The binder, a 118-residue nanobody, covered a largely helical surface on an AraC family transcriptional regulator from Lachnospiraceae. That surface ran from the target's N-terminus, across a stretch of aliphatic and aromatic side chains bordered by charged ones, to a short loop.

Target sequence: MNLDYLSHIFSTKTGASLSSYIMDERMAAAKRLLATTSFSPQQICDQIGIANVSYFYRQFKKSSGVTPQQYREKHFHG

Starting nanobody: QVQLQESGGGLVQAGGSLRLSCAASGTIAILHIAGWYRQAPGKEREFVATILGGGLTIYADSVKGRFTISRDNAKNTVYLQMNSLKPEDTAVYYCAVLDLNIRIRSYWGQGTQVTVSS

Modelled complex:
Amino acid sequence: MNLDYLSHIFSTKTGASLSSYIMDERMAAAKRLLATTSFSPQQICDQIGIANVSYFYRQFKKSSGVTPQQYREKHFHG
Amino acid sequence: QVQLQESGGGLVQAGGSLRLSCAASGTIAILHIAGWYRQAPGKEREFVATILGGGLTIYADSVKGRFTISRDNAKNTVYLQMNSLKPEDTAVYYCAVLDLNIRIRSYWGQGTQVTVSS
Repeated sequence: MNLDYLSHIFSTKTGASLSSYIMDERMAAAKRLLATTSFSPQQICDQIGIANVSYFYRQFKKSSGVTPQQYREKHFHG
Repeated sequence: QVQLQESGGGLVQAGGSLRLSCAASGTIAILHIAGWYRQAPGKEREFVATILGGGLTIYADSVKGRFTISRDNAKNTVYLQMNSLKPEDTAVYYCAVLDLNIRIRSYWGQGTQVTVSS
């Protein structure tokens, strides 16, 4: 089964967007990687499935209110 | 490359229970979506249940309340607990994982037979 089929089921069953849910999960994963690793922005993007680093920065700042670097400076305990 | 191995199928009387397991091996993305599908003879493969990386579950209406999907991340294993089984649940059950990394790819297991006798 592909992502389009699953998106339809998700929307029908939950009333919410699967793509928004996946982006939220990607941002949560990025926060964990920033707090626990020294991965570069490209390495984080590879792990979470985002192809464009600039797009990642925009989405991360939208989600968390800060840049990935700022988040790491505050939360790194690695 | 993800490799999936289902187990736990078999013959059970109506009203009985089975627990299917799907062990995943190989490279595993943090953002897996895992699920169960089934195919009865002469029918198209149909959705049964899915579990998302954050733990959200979705079920087909025909199994809701009777089947429970769960995940053990430490063992890289997805489960399907099937209770109150009916002859209509007879099918080959397939585990599937949707890898949401850069190239979206689906992986399928070989399938395990579930047969529910009346």

All structures and outcomes here came from computational prediction, and none was confirmed by experiment. Numbering is sequential along each chain, with no antibody scheme, and residues are the binder's unless assigned to the target.

At the start, framework residues Y37 and W108 lay against target M1, and F47 against target Y5 and I9. In CDR2, L52 and L56 shared target F10 and Y21, with I58 alongside, while framework D61 formed a salt bridge to target K13. L31 of CDR1 and L100 of CDR3 both reached target R26.

## Step 1: N101G

For predicted binding to the target, N101G was highly beneficial. This CDR3 asparagine had only grazed target D46 and G49, and the glycine likewise grazed target R26 and G49, so new contacts did not explain the gain. Glycine may have relieved crowding or allowed an easier backbone turn. The variant became the working design.

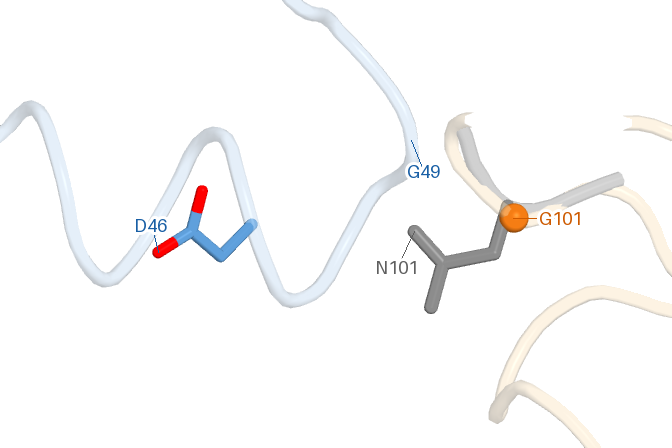
N101G beside target D46 and G49, with the old side chain in gray, the new in orange and target residues in blue. Dashes in these pictures mark polar contacts in a single prediction; the text goes by what most predictions agree on, which may be fewer bonds.

## Step 2: I30M and G53Y

With I30M and G53Y, computed binding decreased. In CDR1, methionine kept the isoleucine's contact with target Q47 and extended to target L33. In CDR2, the tyrosine merely brushed target E25, as glycine had, along with target R32. A large ring thus found little to rest on, although either edit could have caused the loss. Neither was kept.

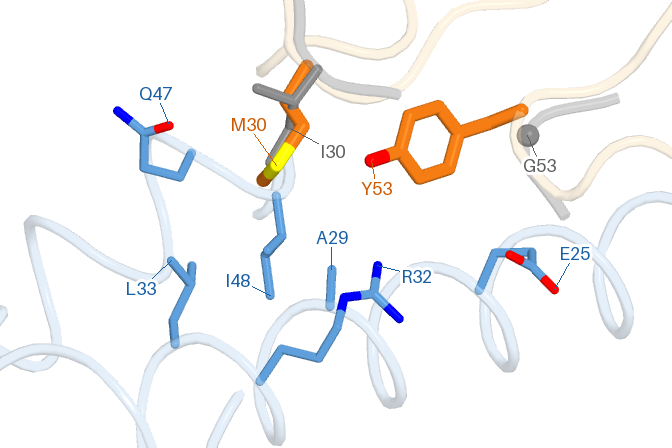
I30M and G53Y with target E25, A29, R32, L33, Q47 and I48.

## Step 3: G55T

The G55T variant's modelled affinity seemed about the same as the working design's. This CDR2 glycine had been in marginal contact with target Y21, and threonine made no lasting contact at all. The position probably lay too far toward the rim for this change to matter, and glycine stayed.

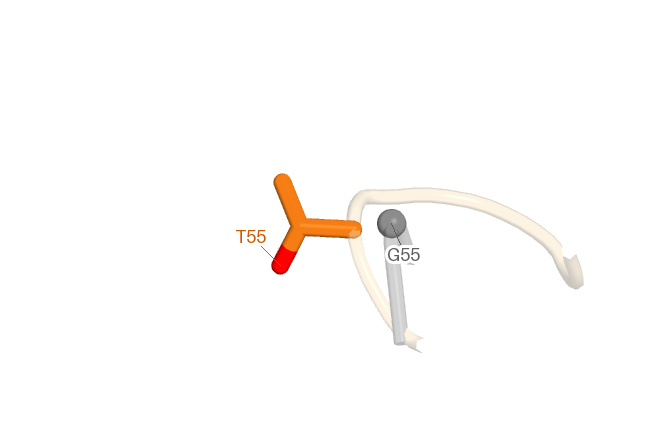
G55T, with no target residue near enough to be drawn.

## Step 4: I102M

Following I102M, the complex was predicted to be less stable. The CDR3 isoleucine had rested on target D46, G49 and A51, and methionine retained these while adding target I50. The contacts therefore did not account for the loss, though a more flexible side chain may have cost more to hold in place. I102 was retained.

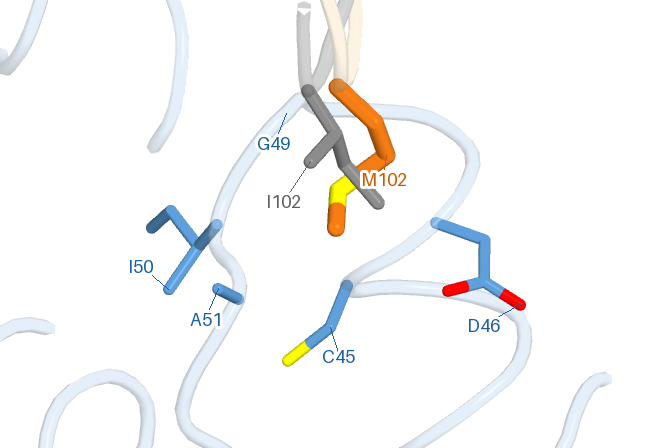
I102M against target C45, D46, G49, I50 and A51.

## Step 5: G55S, L100Y, G101Y and S106F

The binder carrying G55S, L100Y, G101Y and S106F fell far short of the working design in predicted binding. S55 had no steady partner. Y100 kept leucine's contacts and added target E25, while Y101 lay against target I48 and made a backbone-to-backbone hydrogen bond with target G49. F106 traded serine's hydrogen bond to the target M1 backbone for packing against target N2, L3 and L6.

Other contacts formed with target Y21 and L3, but I30 came off target Q47, and L31 off target E25 and R26. Three new rings in CDR3 may have unseated part of CDR1. The set was dropped.

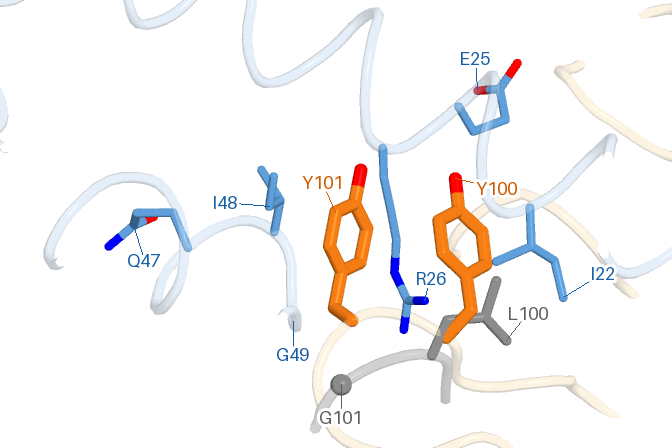
L100Y and G101Y with target I22, E25, R26, Q47, I48 and G49.

## Step 6: A29S, L52I, L56G and G101D

Together, A29S, L52I, L56G and G101D were very harmful to modelled binding. The variant could not be placed reliably on the target and was discarded. A29 had made no steady contact, but both leucines had covered target F10 and Y21. Reshaping one and removing the other plausibly undid that hydrophobic cover, though aspartate at 101 may also have contributed.

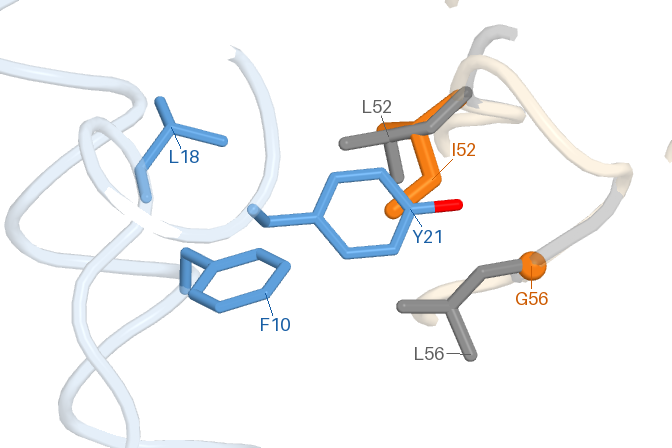
L52I and L56G, laid onto the earlier design's pose, with target F10, L18 and Y21.

## Step 7: I33Y, G54M, Y59Q and I102N

I33Y, G54M, Y59Q and I102N brought essentially no change in computed binding. Y33 kept isoleucine's contact with target L6, spread onto target Y21 and I22, and hydrogen-bonded to target E25. M54 added packing along target Y21, D24 and E25, while position 59 remained peripheral. Against this, N102 only skimmed the loop that isoleucine had leaned on, and L31 lost target I48. Gains and losses may have cancelled, and the working design stood.

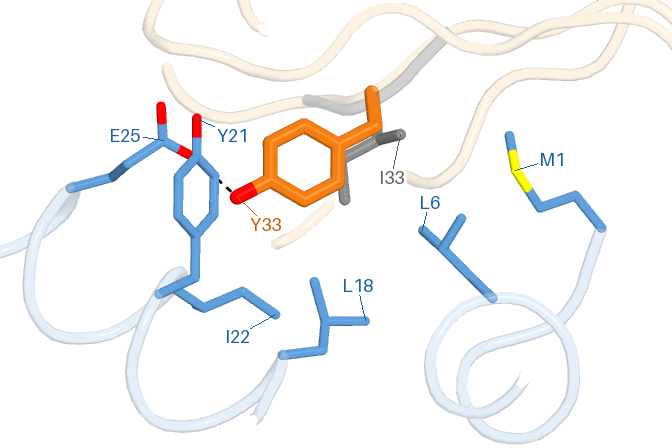
I33Y among target M1, L6, L18, Y21, I22 and E25.

## Step 8: L31G, G54S, L56M and I58V

The expected affinity of the L31G, G54S, L56M and I58V variant was far lower than the working design's. No trustworthy bound arrangement emerged, and nothing was kept. L31 had spanned target E25, R26 and I48, which glycine had no side chain to do, and valine shortened a residue that had met target F10, K13 and T14. Lost packing was a likely cause, but the edits could not be separated.

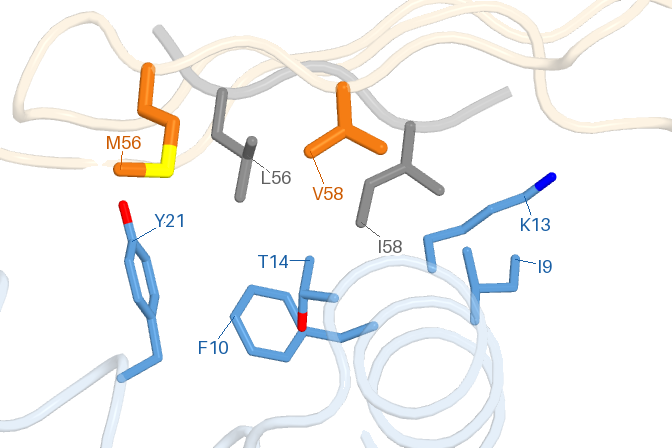
I58V and L56M with target I9, F10, K13, T14 and Y21.

## Step 9: I30T and G54H

After I30T and G54H, the modelled complex was less stable. The smaller, more polar threonine scarcely reached target Q47, where isoleucine had packed. Histidine hydrogen-bonded to target E25, as the glycine backbone had, and the G53 backbone gained a bond to target Y21. The polar contacts perhaps failed to repay the lost packing, and both edits were set aside.

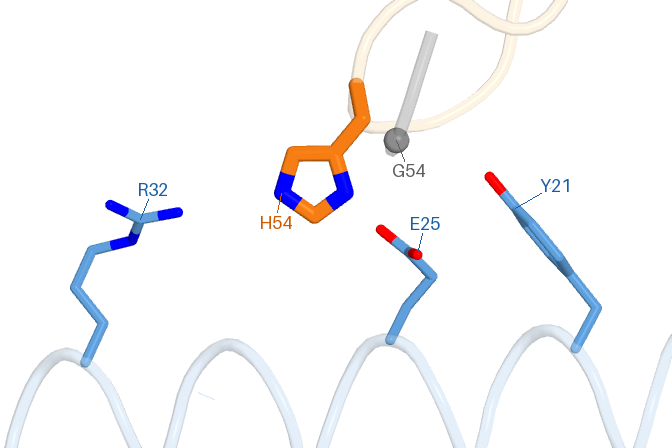
G54H near target Y21, E25 and R32.

## Step 10: L100I

The binder with L100I underperformed the working design in predicted binding. Both isomers sat against target I22 and kept the backbone hydrogen bond to target R26, so the contacts offered no explanation. Branching closer to the backbone may have suited this part of CDR3 less well. Leucine stayed.

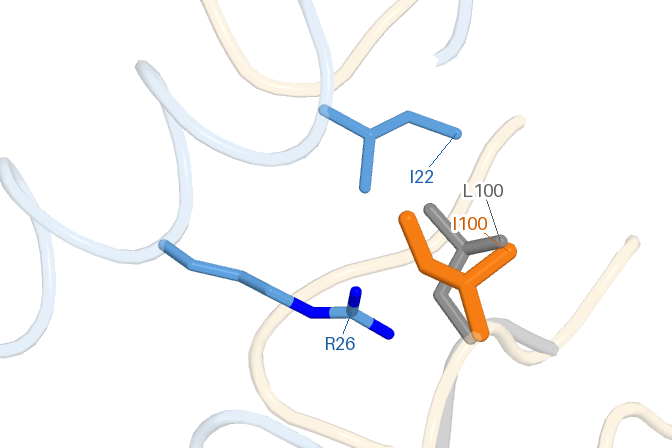
L100I with target I22 and R26.

## Step 11: L100E

For computed binding, L100E was severely harmful. Glutamate kept the backbone bond to target R26 and added a salt bridge to it, but gave up leucine's packing against target I22. Elsewhere, I102 lost target G49 and S106 its bond to target M1, while I30 gained a backbone bond to target Q47 and L52 reached target L18. The ion pair apparently could not replace a hydrophobic contact, perhaps because stripping water from a carboxylate is costly. The edit was dropped.

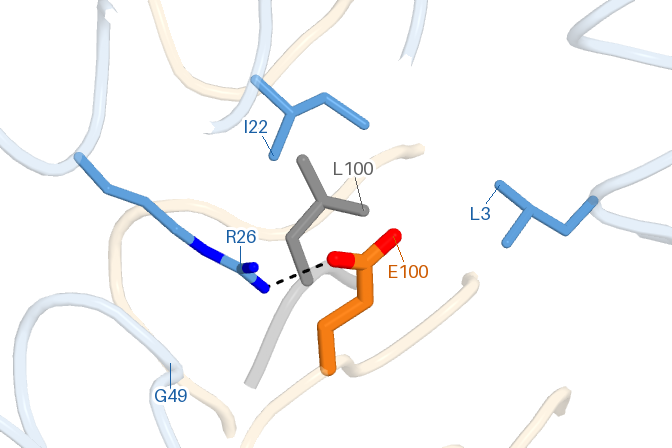
L100E with target L3, I22, R26 and G49.

## Step 12: I30L, L52V, L56A and G101A

I30L, L52V, L56A and G101A produced a large decrease in predicted binding. The variant had no dependable placement from which to read new contacts, and it was discarded. As in step 6, both leucines over target F10 and Y21 were replaced along with G101. Shorter side chains probably could not cover those rings, but the loss of glycine again confounded that reading.

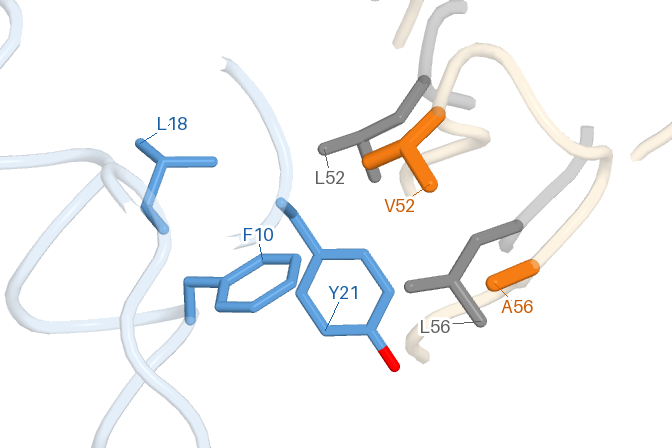
L52V and L56A with target F10, L18 and Y21.

## Step 13: L31Y, I33V, A34R and L52V

With L31Y, I33V, A34R and L52V, modelled affinity appeared far lower than the working design's. Here too the binding geometry was uncertain. The valines trimmed residues that had met target L6, F10 and Y21, while tyrosine and arginine added bulk at positions formerly near target R26 and M1, respectively. Gaps, crowding or both could have been responsible. None of the edits went forward.

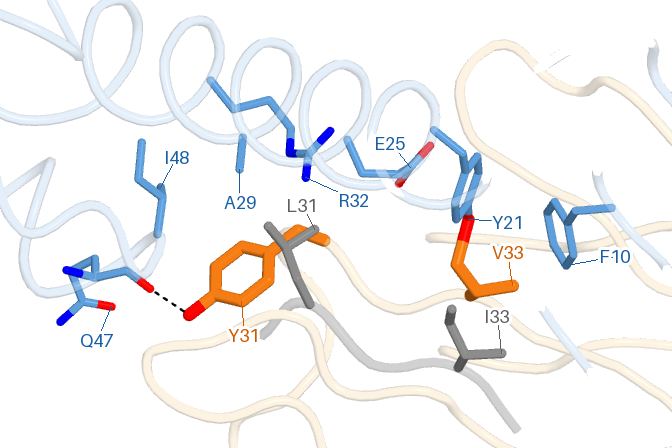
L31Y and I33V with target F10, Y21, E25, A29, R32, Q47 and I48.

## Step 14: G53V and L100F

Following G53V and L100F, the complex was computed to be about equally stable. Valine settled against target E25, which glycine had only brushed. Phenylalanine held target I22 and reached target L3, but the backbone bond to target R26 disappeared. Extra packing may have balanced the missing bond, and the working design was unchanged.

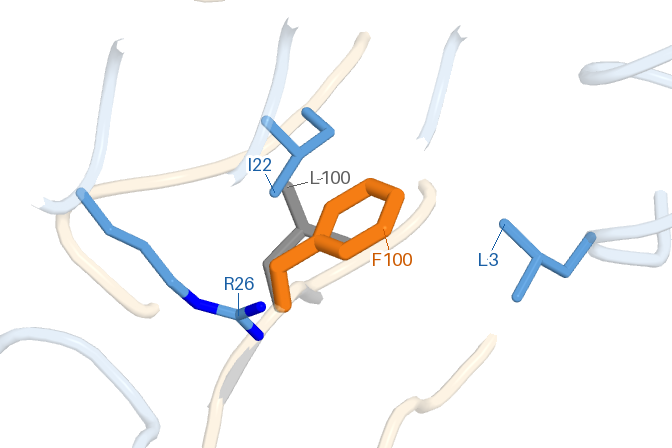
L100F with target L3, I22 and R26.

## Step 15: I30L, A34Y, G54R and Y59K

The binder carrying I30L, A34Y, G54R and Y59K outperformed the working design in predicted binding. R54 formed a salt bridge with target E25 in place of glycine's backbone hydrogen bond. The G53 backbone gained a bond to target Y21, while L31 came off target E25. L30 still rested on target Q47, and positions 34 and 59 still only grazed target M1 and K13, respectively.

Pairing with the glutamate was a plausible source of the gain, but no variant isolated it. All four edits joined N101G in the working design.

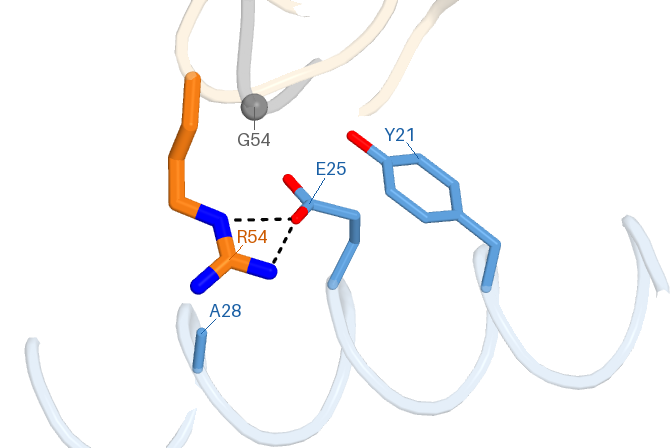
G54R with target Y21, E25 and A28.

## Step 16: L31F and G101H

L31F and G101H were strongly detrimental to expected binding. Where leucine had by then packed only against target R26, phenylalanine also met target E25, A29 and I48. Histidine replaced glycine's light contacts with a hydrogen bond to the target D46 backbone. However, Y37 lost target Y5 and A96 lost target M1, suggesting that added bulk on one side lifted the framework on the other. Neither edit was kept.

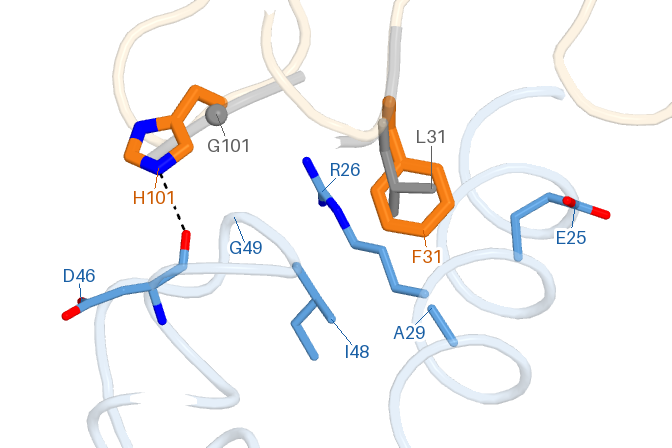
L31F and G101H with target E25, R26, A29, D46, I48 and G49.

## Step 17: L30S and S106V

With L30S and S106V, computed binding dropped sharply. S30 exchanged packing against target Q47 for a hydrogen bond to its backbone. V106, lacking a hydroxyl, lost the bond to the target M1 backbone and found no stable substitute. I33 also left target L6, and A96 left target M1. The hold on the target's N-terminal end seemed to loosen, though either edit might have driven the result. Both were rejected.

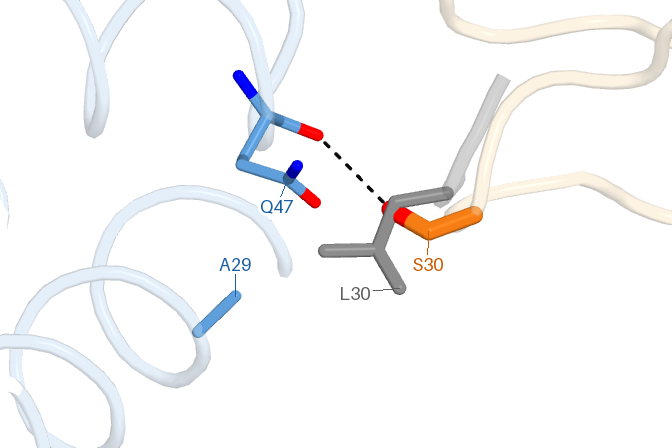
L30S with target A29 and Q47.

## Step 18: R54F and L98I

The R54F and L98I variant's predicted affinity was higher than the working design's. Phenylalanine gave up the salt bridge and lay along the target helix over Y21, D24, E25 and A28, while the G53 backbone picked up a hydrogen bond to target E25. In CDR3, I98 kept leucine's contact with target L3 and added target L6. Broader packing at either site could have explained the gain, particularly as the glutamate still had a polar partner. Both edits were kept.

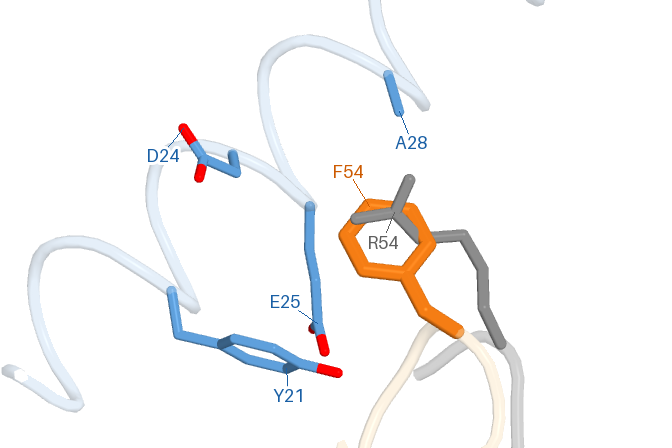
R54F against target Y21, D24, E25 and A28.

## The resulting design

The best design overall came from step 18 and was predicted to bind far better than the start, from which it differed by I30L, A34Y, G54F, Y59K, L98I and N101G.

Final nanobody: QVQLQESGGGLVQAGGSLRLSCAASGTIALLHIYGWYRQAPGKEREFVATILGFGLTIKADSVKGRFTISRDNAKNTVYLQMNSLKPEDTAVYYCAVIDLGIRIRSYWGQGTQVTVSS

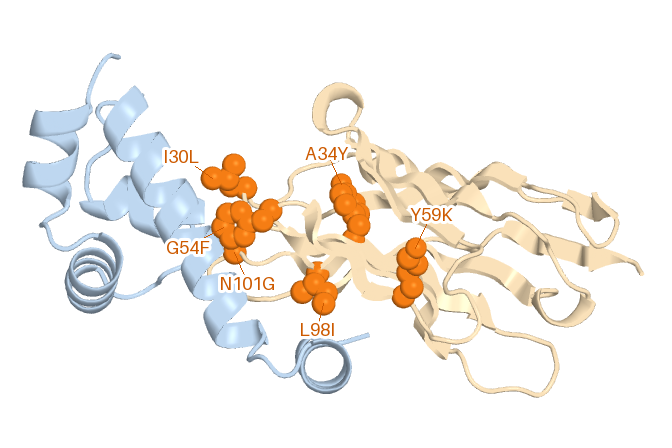
The whole final complex, with the target in pale blue, the binder in pale orange and side chains that differ from the start as orange spheres.

## What this target wanted

The predictions favored close hydrophobic cover of the target's helices: L52 and L56 over target F10 and Y21, I58 beside them, I33 and I98 at target L6, and L100 on target I22. Framework aromatics Y37, F47 and W108 covered the target's N-terminal region, though they were never varied. Position 54 had room for a large side chain, and the best combination put phenylalanine there, with leucines at 30 and 31.

Polar contacts complemented this packing, with the G53 backbone bonded to target Y21 and E25, the L100 backbone to target R26, S106 to the target M1 backbone, and D61 and the K59 backbone to target K13.

The clearest preferences came from single edits: glycine over asparagine at 101, leucine over isoleucine and especially glutamate at 100, and isoleucine over methionine at 102. Combined edits argued, less decisively, against shortening 52 or 56, replacing L31 or S106, making 30 small and polar, or restoring a side chain at 101. Above all, the predictions tended to disfavor new local contacts that came at the expense of packing elsewhere in the interface.